How can a small protein grip a surface where oily and aromatic side chains lie among charged ones? This largely helical site on bacterial beta-phosphoglucomutase poses that problem: covering nonpolar groups is favorable, but taking water away from a charge is costly unless a partner replaces it.

Target sequence: MSCRAVIFDLDGVLTDTAIYHFYAWKALADELGINFTEHDNEQLKGVDRLGSLRWILQKGGLTLSEAEEARLMQQKNAHYLELIDHITPDNLYPGVTALFTQLKRHGIKIGLASASKNAAFVVERLGIAAQFDYIADANQVLNSKPDPEVFLLAAKGLAVAPQYCIGVEDALAGIEAINRAGMKAIGIGDAKVLSGAIRVYPAVKAITLEELLSV

Starting minibinder, 90 residues: MERERERERERIERFVGKTALEYVKKSIEKGTYNPKRYRAVVPLAKYFFEGEIEEFKKNLIEELGLTEEEFEEFIEFIKERYEEFKKERQ

Backbone model:
């Protein structure tokens, strides 16, 4: 057994915060008179805050100054924080706590590699912050997935070389980031969609420690 | 006693969180979602669960900027969520 750390993404792996991002963007779009739908929000998965705002503005035929864009991004983020303030451990995907407990019992370090600048707050609300040996700070990351930077930052913080790390992701860009980091990639979702992962589970609860560590 | 208070705090937090999410889902489906109304639902759900809603009704209506009708609508919504919440514990 060579695995010494498992590094998790947050959204789509441990919990679903995409819905709260949608609600916050929807509220902003409504103030601007722009019809922003759930289908539209699917277009924004993996897109940063500025890119998401500009996509919405373009749908509404609006072009705004950088100062106005900054104000709107701040407004959206403030509302997003209000929504996630009420996240509880019930928002964890099933099986996460059990898996973390097993990893800790086996001396395997646990890391978080999320693109979200709010990830630390979310895992605190989920009741699992203390279980992470390292949480990569998205403010220190210059390049987004599929760039491996956030996973490499997590591995460095865990003091574990990438070849001894397993990365867990639900998105193609994230799977690529893990592979480019020199780690083994585990996917959560549909194996037909998540090419590049060495193993794909339909949900975290389907992962067994024995199978996870056999990769 | 400390364990009992901790369990009650956890139950309150779960109820409030589930109620807030359901409010957002339903109001978006209806096209009536407003962040100000979301902010009103959250404290109302908390005070309802704690059994304090009637004691502070006047102050809550004034503080949250509600009409009497809006308050009653929110309380009815919260009551429905509470019945669903109780079923999940059974």
């Amino acid at each position: 057994m060579s695995c010494r750390a498992v590094i998790f993404d947050l959204d789509g792996v441990l919990t679903d915060t995409a819905i709260y991002h949608f609600y916050a963007w929807k509220a902003l779009a409504d103030e601007l008179g722009i019809n922003f739908t759930e289908h539209d929000n699917e277009q924004l998965k993996g897109v940063d805050r500025l890119g998401s705002l500009r996509w919405i503005l373009q749908k509404g035929g609006l072009t705004l100054s950088e100062a106005e864009e900054a104000r709107l991004m701040q407004q959206k983020n403030a509302h997003y924080l209000e929504l996630i303030d009420h996240i509880t451990p019930d928002n964890l995907y099933p099986g996460v706590t059990a898996l973390f407990t097993q990893l800790k019992r086996h001396g395997i370090k646990i890391g978080l590699a999320s693109a979200s600048k709010n990830a630390a707050f979310v895992v605190e609300r989920l009741g699992i912050a203390a279980q992470f040996d390292y949480i990569a700070d998205a403010n220190q990351v210059l390049n987004s997935k599929p760039d491996p930077e956030v996973f490499l930052l997590a591995a460095k913080g865990l003091a574990v070389a990438p070849q001894y790390c397993i990365g867990v992701e639900d998105a193609l860009a994230g799977i690529e980031a893990i592979n480019r980091a020199g780690m083994k990639a585990i996917g959560i979702g549909d194996a037909k969609v998540l090419s590049g992962a060495i193993r794909v589970y339909p949900a975290v609860k389907a992962i067994t420690l024995e199978e996870l560590l056999s990769v | 006693m400390e364990r009992e208070r901790e369990r009650e705090r956890e139950r309150i937090e779960r109820f409030v969180g589930k109620t807030a999410l359901e409010y957002v889902k339903k109001s978006i489906e209806k096209g009536t979602y407003n962040p100000k109304r979301y902010r009103a639902v959250v404290p109302l759900a908390k005070y309802f669960f704690e059994g304090e809603i009637e004691e502070f009704k006047k102050n809550l209506i004034e503080e949250l900027g509600l009409t009497e009708e809006e308050f009653e609508e929110f309380i009815e919504f919260i009551k429905e969520r509470y019945e669903e919440f109780k079923k999940e514990r059974q």

All structures and outcomes here are computed, and none has been checked by experiment. Each design makes one or more swaps in the reference, the best binder so far. The first reference is the starting binder, which cannot be placed reliably on the target.

Problem: Binder R14 in helix 1 and R39 in helix 2 have no established contacts. What happens when R14→M and R39→Q remove both positive charges?

Solution: The pair is predicted to be harmful. The binder still has no dependable placement, so contacts cannot explain the decline.

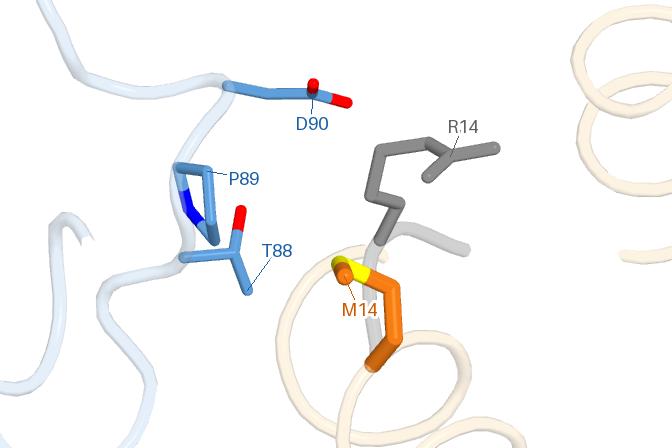
R14→M is shown near target T88, P89 and D90, with the old side chain gray, the new one orange and target residues blue. Here and below, any dashes link polar atoms that lie close in one sampled model; the text follows the consensus of the predictions, so the two can differ.

Problem: Binder G17, in helix 1, has no side chain and no known partner. What does G17→R do?

Solution: It is predicted to be harmless but no real gain, and is not kept. R17 forms a salt bridge with target D85, hydrogen-bonds to its backbone and lies against target H86 and T88. Repulsion from nearby target R125 may offset these contacts.

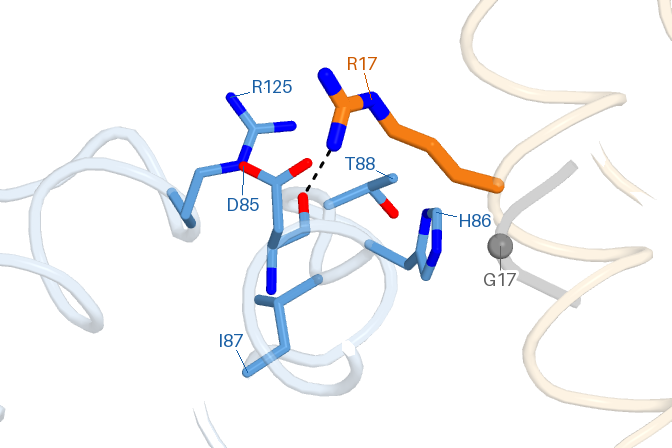
G17→R is shown with target D85, H86, T88 and R125.

Problem: How does the binder respond to V24→S, which puts a small hydroxyl side chain in place of a helix 1 valine whose contacts are unknown?

Solution: The swap is predicted to be harmful. No trustworthy pose emerges, though the loss of nonpolar surface is a possible cause.

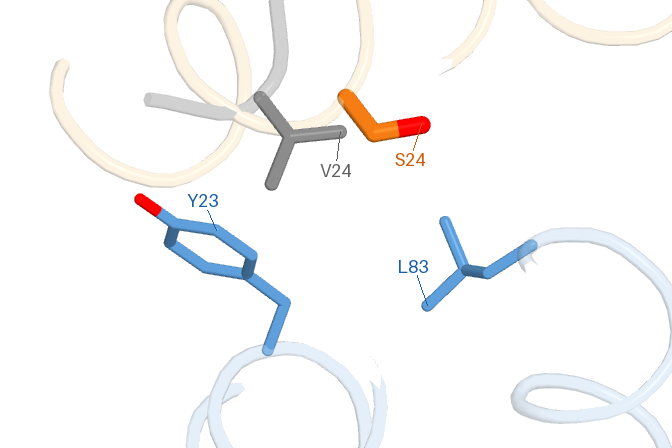
V24→S appears beside target Y23 and L83.

Problem: Binder V16, also in helix 1, has no assigned partner either. What follows from lengthening it with V16→L?

Solution: A harmful effect is predicted. Leucine generally suits helices better than valine, but the binder's position stays uncertain and the result is unexplained.

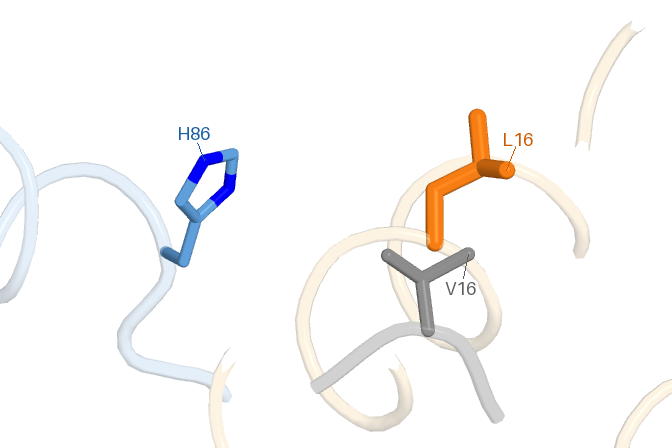
V16→L is drawn with target H86.

Problem: The reference still has G17, with no defined contacts. What if G17→A adds just a methyl group?

Solution: This is predicted to be harmful. Unlike arginine, alanine yields no credible pose, so merely replacing the flexible glycine does not seem to be enough.

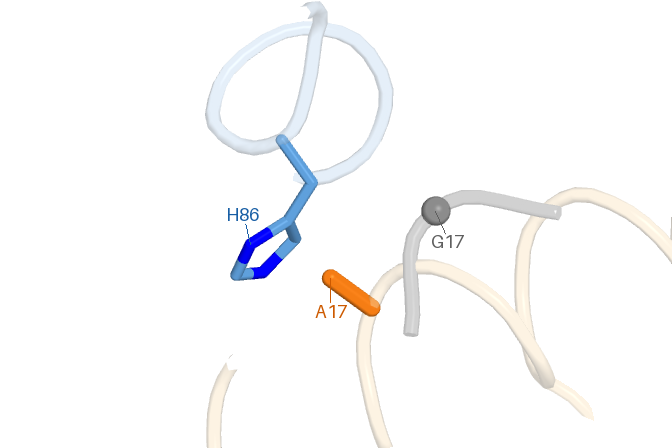
G17→A is shown near target H86.

Problem: Binder Y33 sits in a loop, its partners unresolved. How does Y33→I, trading a phenol ring for a branched hydrocarbon, fare?

Solution: The trade is predicted to be harmful, and the placement remains doubtful. Losing the ring or its hydrogen-bonding hydroxyl could matter, but this design cannot say which.

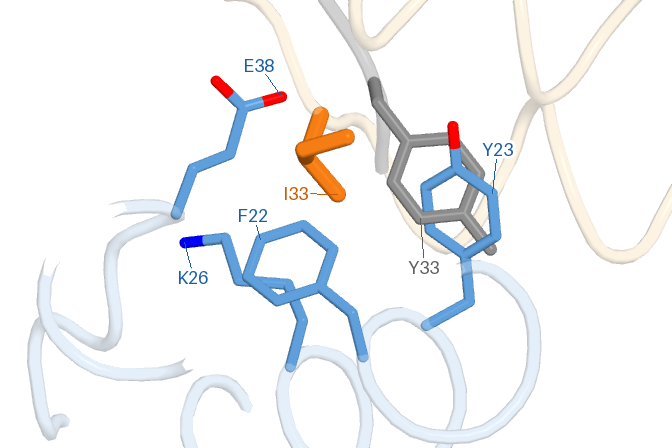
Y33→I is shown with target F22, Y23, K26 and E38, the old binder laid onto the new pose.

Problem: Neither binder L21 in helix 1 nor P35 in helix 2 has settled contacts. What comes of enlarging both with L21→F and P35→L?

Solution: Together they are predicted to be harmful. The added bulk brings no reliable fit, and the two effects cannot be separated.

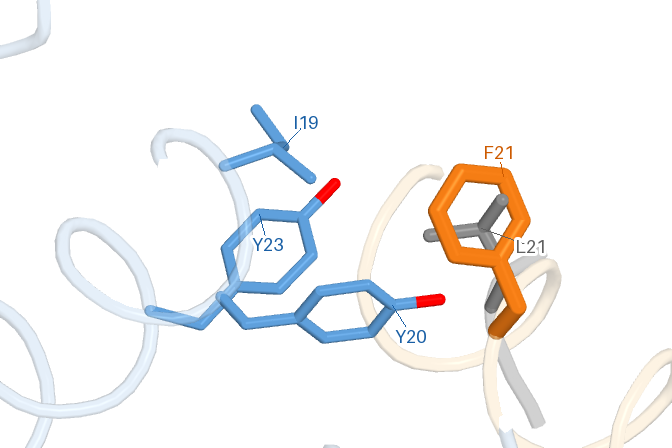
L21→F appears with target I19, Y20 and Y23.

Problem: Binder Y38, in helix 2, likewise has no known contacts. What happens when Y38→F removes only its hydroxyl?

Solution: The swap is predicted to be very helpful, and this design becomes the reference. The binder now takes a definite position, with F38 against target E82, L83 and H86. A plain ring probably nestles there without the cost of burying a hydroxyl that lacks a partner.

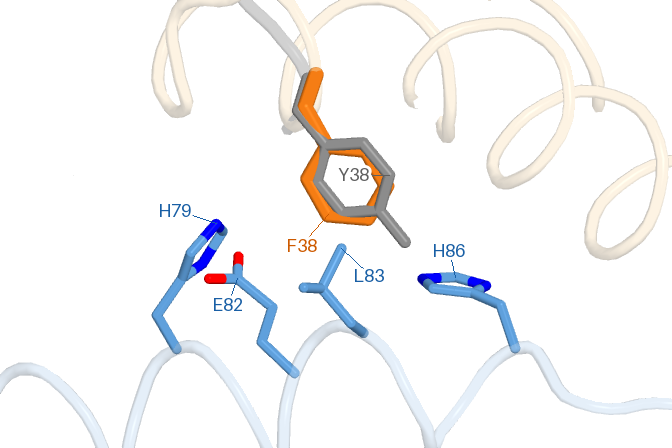
Y38→F is shown among target H79, E82, L83 and H86.

Problem: In helix 1 of the new reference, R14 forms a salt bridge with target D90, and I28 rests on target Y23 and K26. What do R14→H and I28→L do?

Solution: They are predicted to be very harmful. H14 touches target T88 and hydrogen-bonds to D90, but the salt bridge is gone. L28 keeps the same partners, while binder R39 stops packing against target E82. The lost charge pair is a plausible cause, although the altered branching at position 28 may contribute.

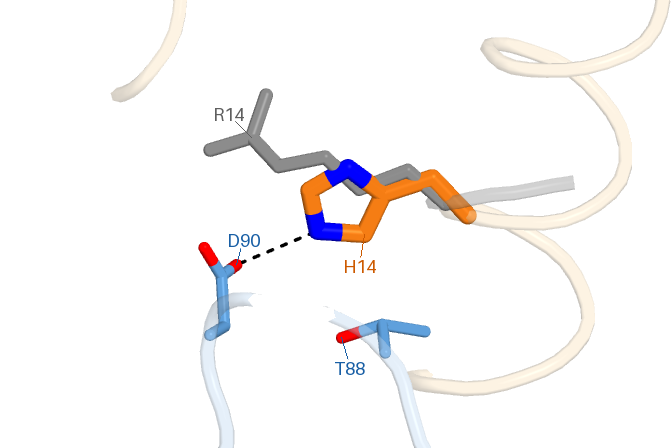
R14→H is drawn beside target T88 and D90.

Problem: Binder P35, in helix 2, lies against target A27 and H79. What is the effect of P35→G?

Solution: The prediction is that it is very harmful, and the binder no longer docks convincingly. Glycine removes both the ring's contact surface and its restraint on the backbone, either of which may help seat helix 2.

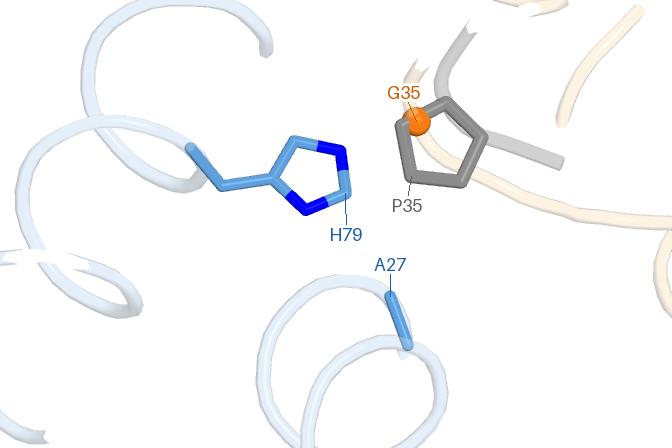
P35→G is shown with target A27 and H79.

Problem: Binder F38 presses on target E82, L83 and H86. How does F38→L, still nonpolar but no longer aromatic, compare?

Solution: Leucine is predicted to be harmless, leaving the design about level, so the reference keeps F38. L38 only grazes target H79, E82 and L83. That such light contact suffices suggests that nonpolar character matters more here than the ring itself.

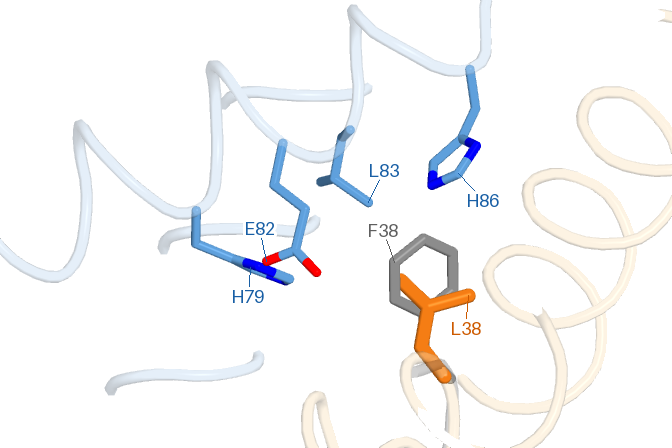
F38→L appears among target H79, E82, L83 and H86.

Problem: Binder G17 just brushes target H86 and T88, while binder I28 meets target Y23 and K26. What results from combining G17→R with I28→V?

Solution: The combination is predicted to be helpful, and both swaps join F38 in the reference. R17 makes a salt bridge to target D85 and a hydrogen bond to its backbone, and lies along target H86, T88 and R125, despite the latter's like charge. V28 keeps target Y23 but loses K26. The arginine contacts may pay off once F38 is present, but G17→R alone made little difference earlier, so neither swap can take sole credit.

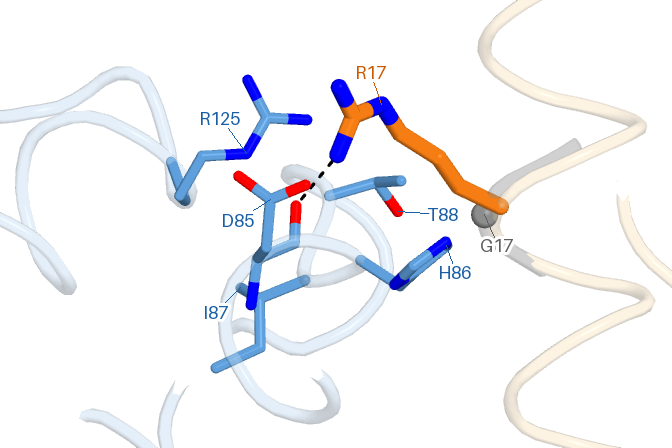
G17→R is drawn with target D85, H86, T88 and R125.

Problem: Binder V28 now touches target Y23, and F38 still meets target E82, L83 and H86. What about V28→I with F38→N?

Solution: These swaps are predicted to be very harmful, and the pose becomes unreliable. Isoleucine was compatible with an earlier reference, so suspicion falls on the small, polar asparagine, though it is not tested alone.

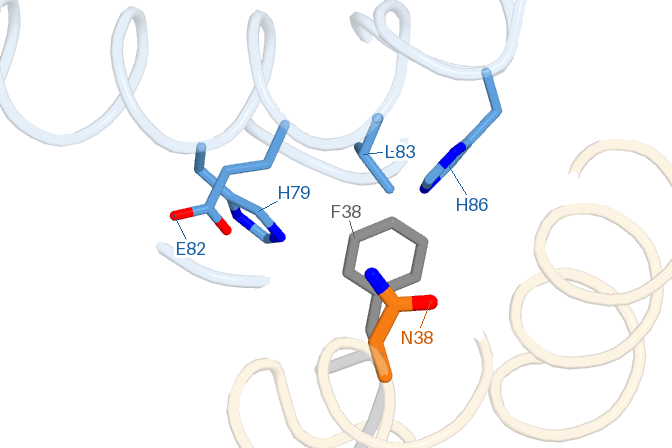
F38→N is shown near target H79, E82, L83 and H86.

Problem: In helix 1, binder E13 makes glancing contact with target R125, and L21 sits against target Y20 and H86. How do E13→S and L21→R fare?

Solution: A very harmful effect is predicted. S13 has no lasting target contact. R21 hydrogen-bonds to target T88 and the H86 backbone and touches H86 and N91, but leaves Y20. New polar bonds may not repay the lost nonpolar packing, and removing the binder's glutamate could also cost something.

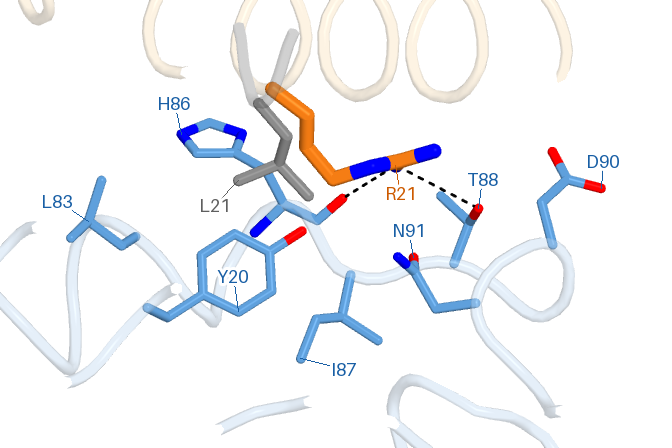
L21→R appears with target Y20, H86, T88 and N91.

Problem: What if F38→H places a smaller, polar ring where the binder's phenylalanine contacts target E82, L83 and H86?

Solution: Histidine is predicted to be very harmful. H38 keeps no consistent hold on the target. With leucine tolerated and tyrosine far poorer than phenylalanine, the likely lesson is that this spot disfavors polar groups, even on a ring.

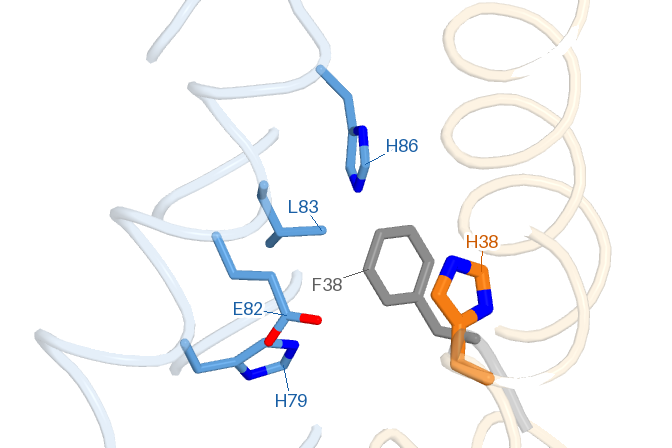
F38→H is drawn among target H79, E82, L83 and H86.

Problem: Binder L21 covers target Y20 and H86, and binder V24, a helical turn away, covers target Y23 and L83. What follows from shortening both with L21→V and V24→A?

Solution: The result is predicted to be very harmful, with no clear docking position left. The shorter side chains probably fail to reach the target's nonpolar patch, though the share of each is unknown.

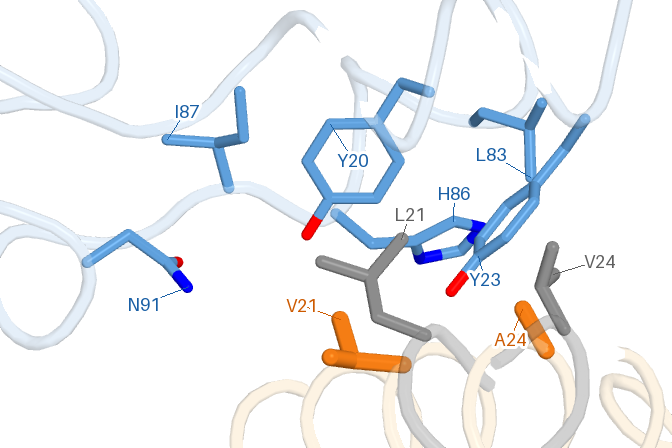
L21→V and V24→A are shown with target Y20, Y23, L83 and H86.

Problem: Binder P35 rests on target A27 and H79, and binder R39 forms a salt bridge with target E82. What do P35→N and R39→Y bring?

Solution: They are predicted to be very harmful. N35 hydrogen-bonds to target E31 and H79, and Y39 touches and hydrogen-bonds to target E82. However, the salt bridge and the packing on target A27 disappear, and binder A20 loses its packing on target H86. Neutral hydrogen bonds appear to be a poor exchange for a rigid proline and a charge pair together.

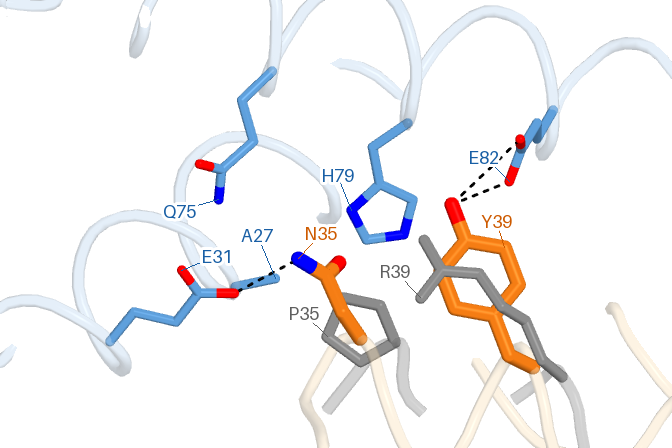
P35→N and R39→Y appear with target A27, E31, H79 and E82.

The best design overall carries Y38→F, G17→R and I28→V. Together these swaps are predicted to be very helpful relative to the start, and they give a confidently modelled interface.

Final sequence: MERERERERERIERFVRKTALEYVKKSVEKGTYNPKRFRAVVPLAKYFFEGEIEEFKKNLIEELGLTEEEFEEFIEFIKERYEEFKKERQ

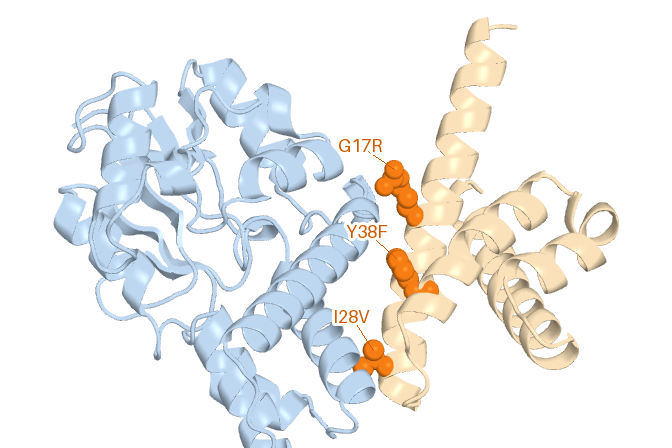
The whole final complex is shown with the target pale blue, the binder pale orange and the side chains that differ from the start as orange spheres.

What does this target want from a binder? The predictions favor a nonpolar center. The clearest case is binder position 38, where phenylalanine meets target E82, L83 and H86, and leucine does about as well. Binder A20, L21, V24 and V28 extend the packing across target Y20, Y23, L83 and H86. Beside target A27 and H79, the predictions favor a rigid proline at binder position 35 and a tyrosine at 33, which hydrogen-bonds to H79.

Around that center, the favored design pairs arginines with the target's acids: binder R14 with D90, R17 with D85 and R39 with E82. Support for these comes from paired swaps, so their individual worth is less certain. The predictions argue against polar side chains at binder position 38 and glycine at 35, against shrinking 21 and 24 together, and against combinations that give up salt bridges or nonpolar packing in return for hydrogen bonds.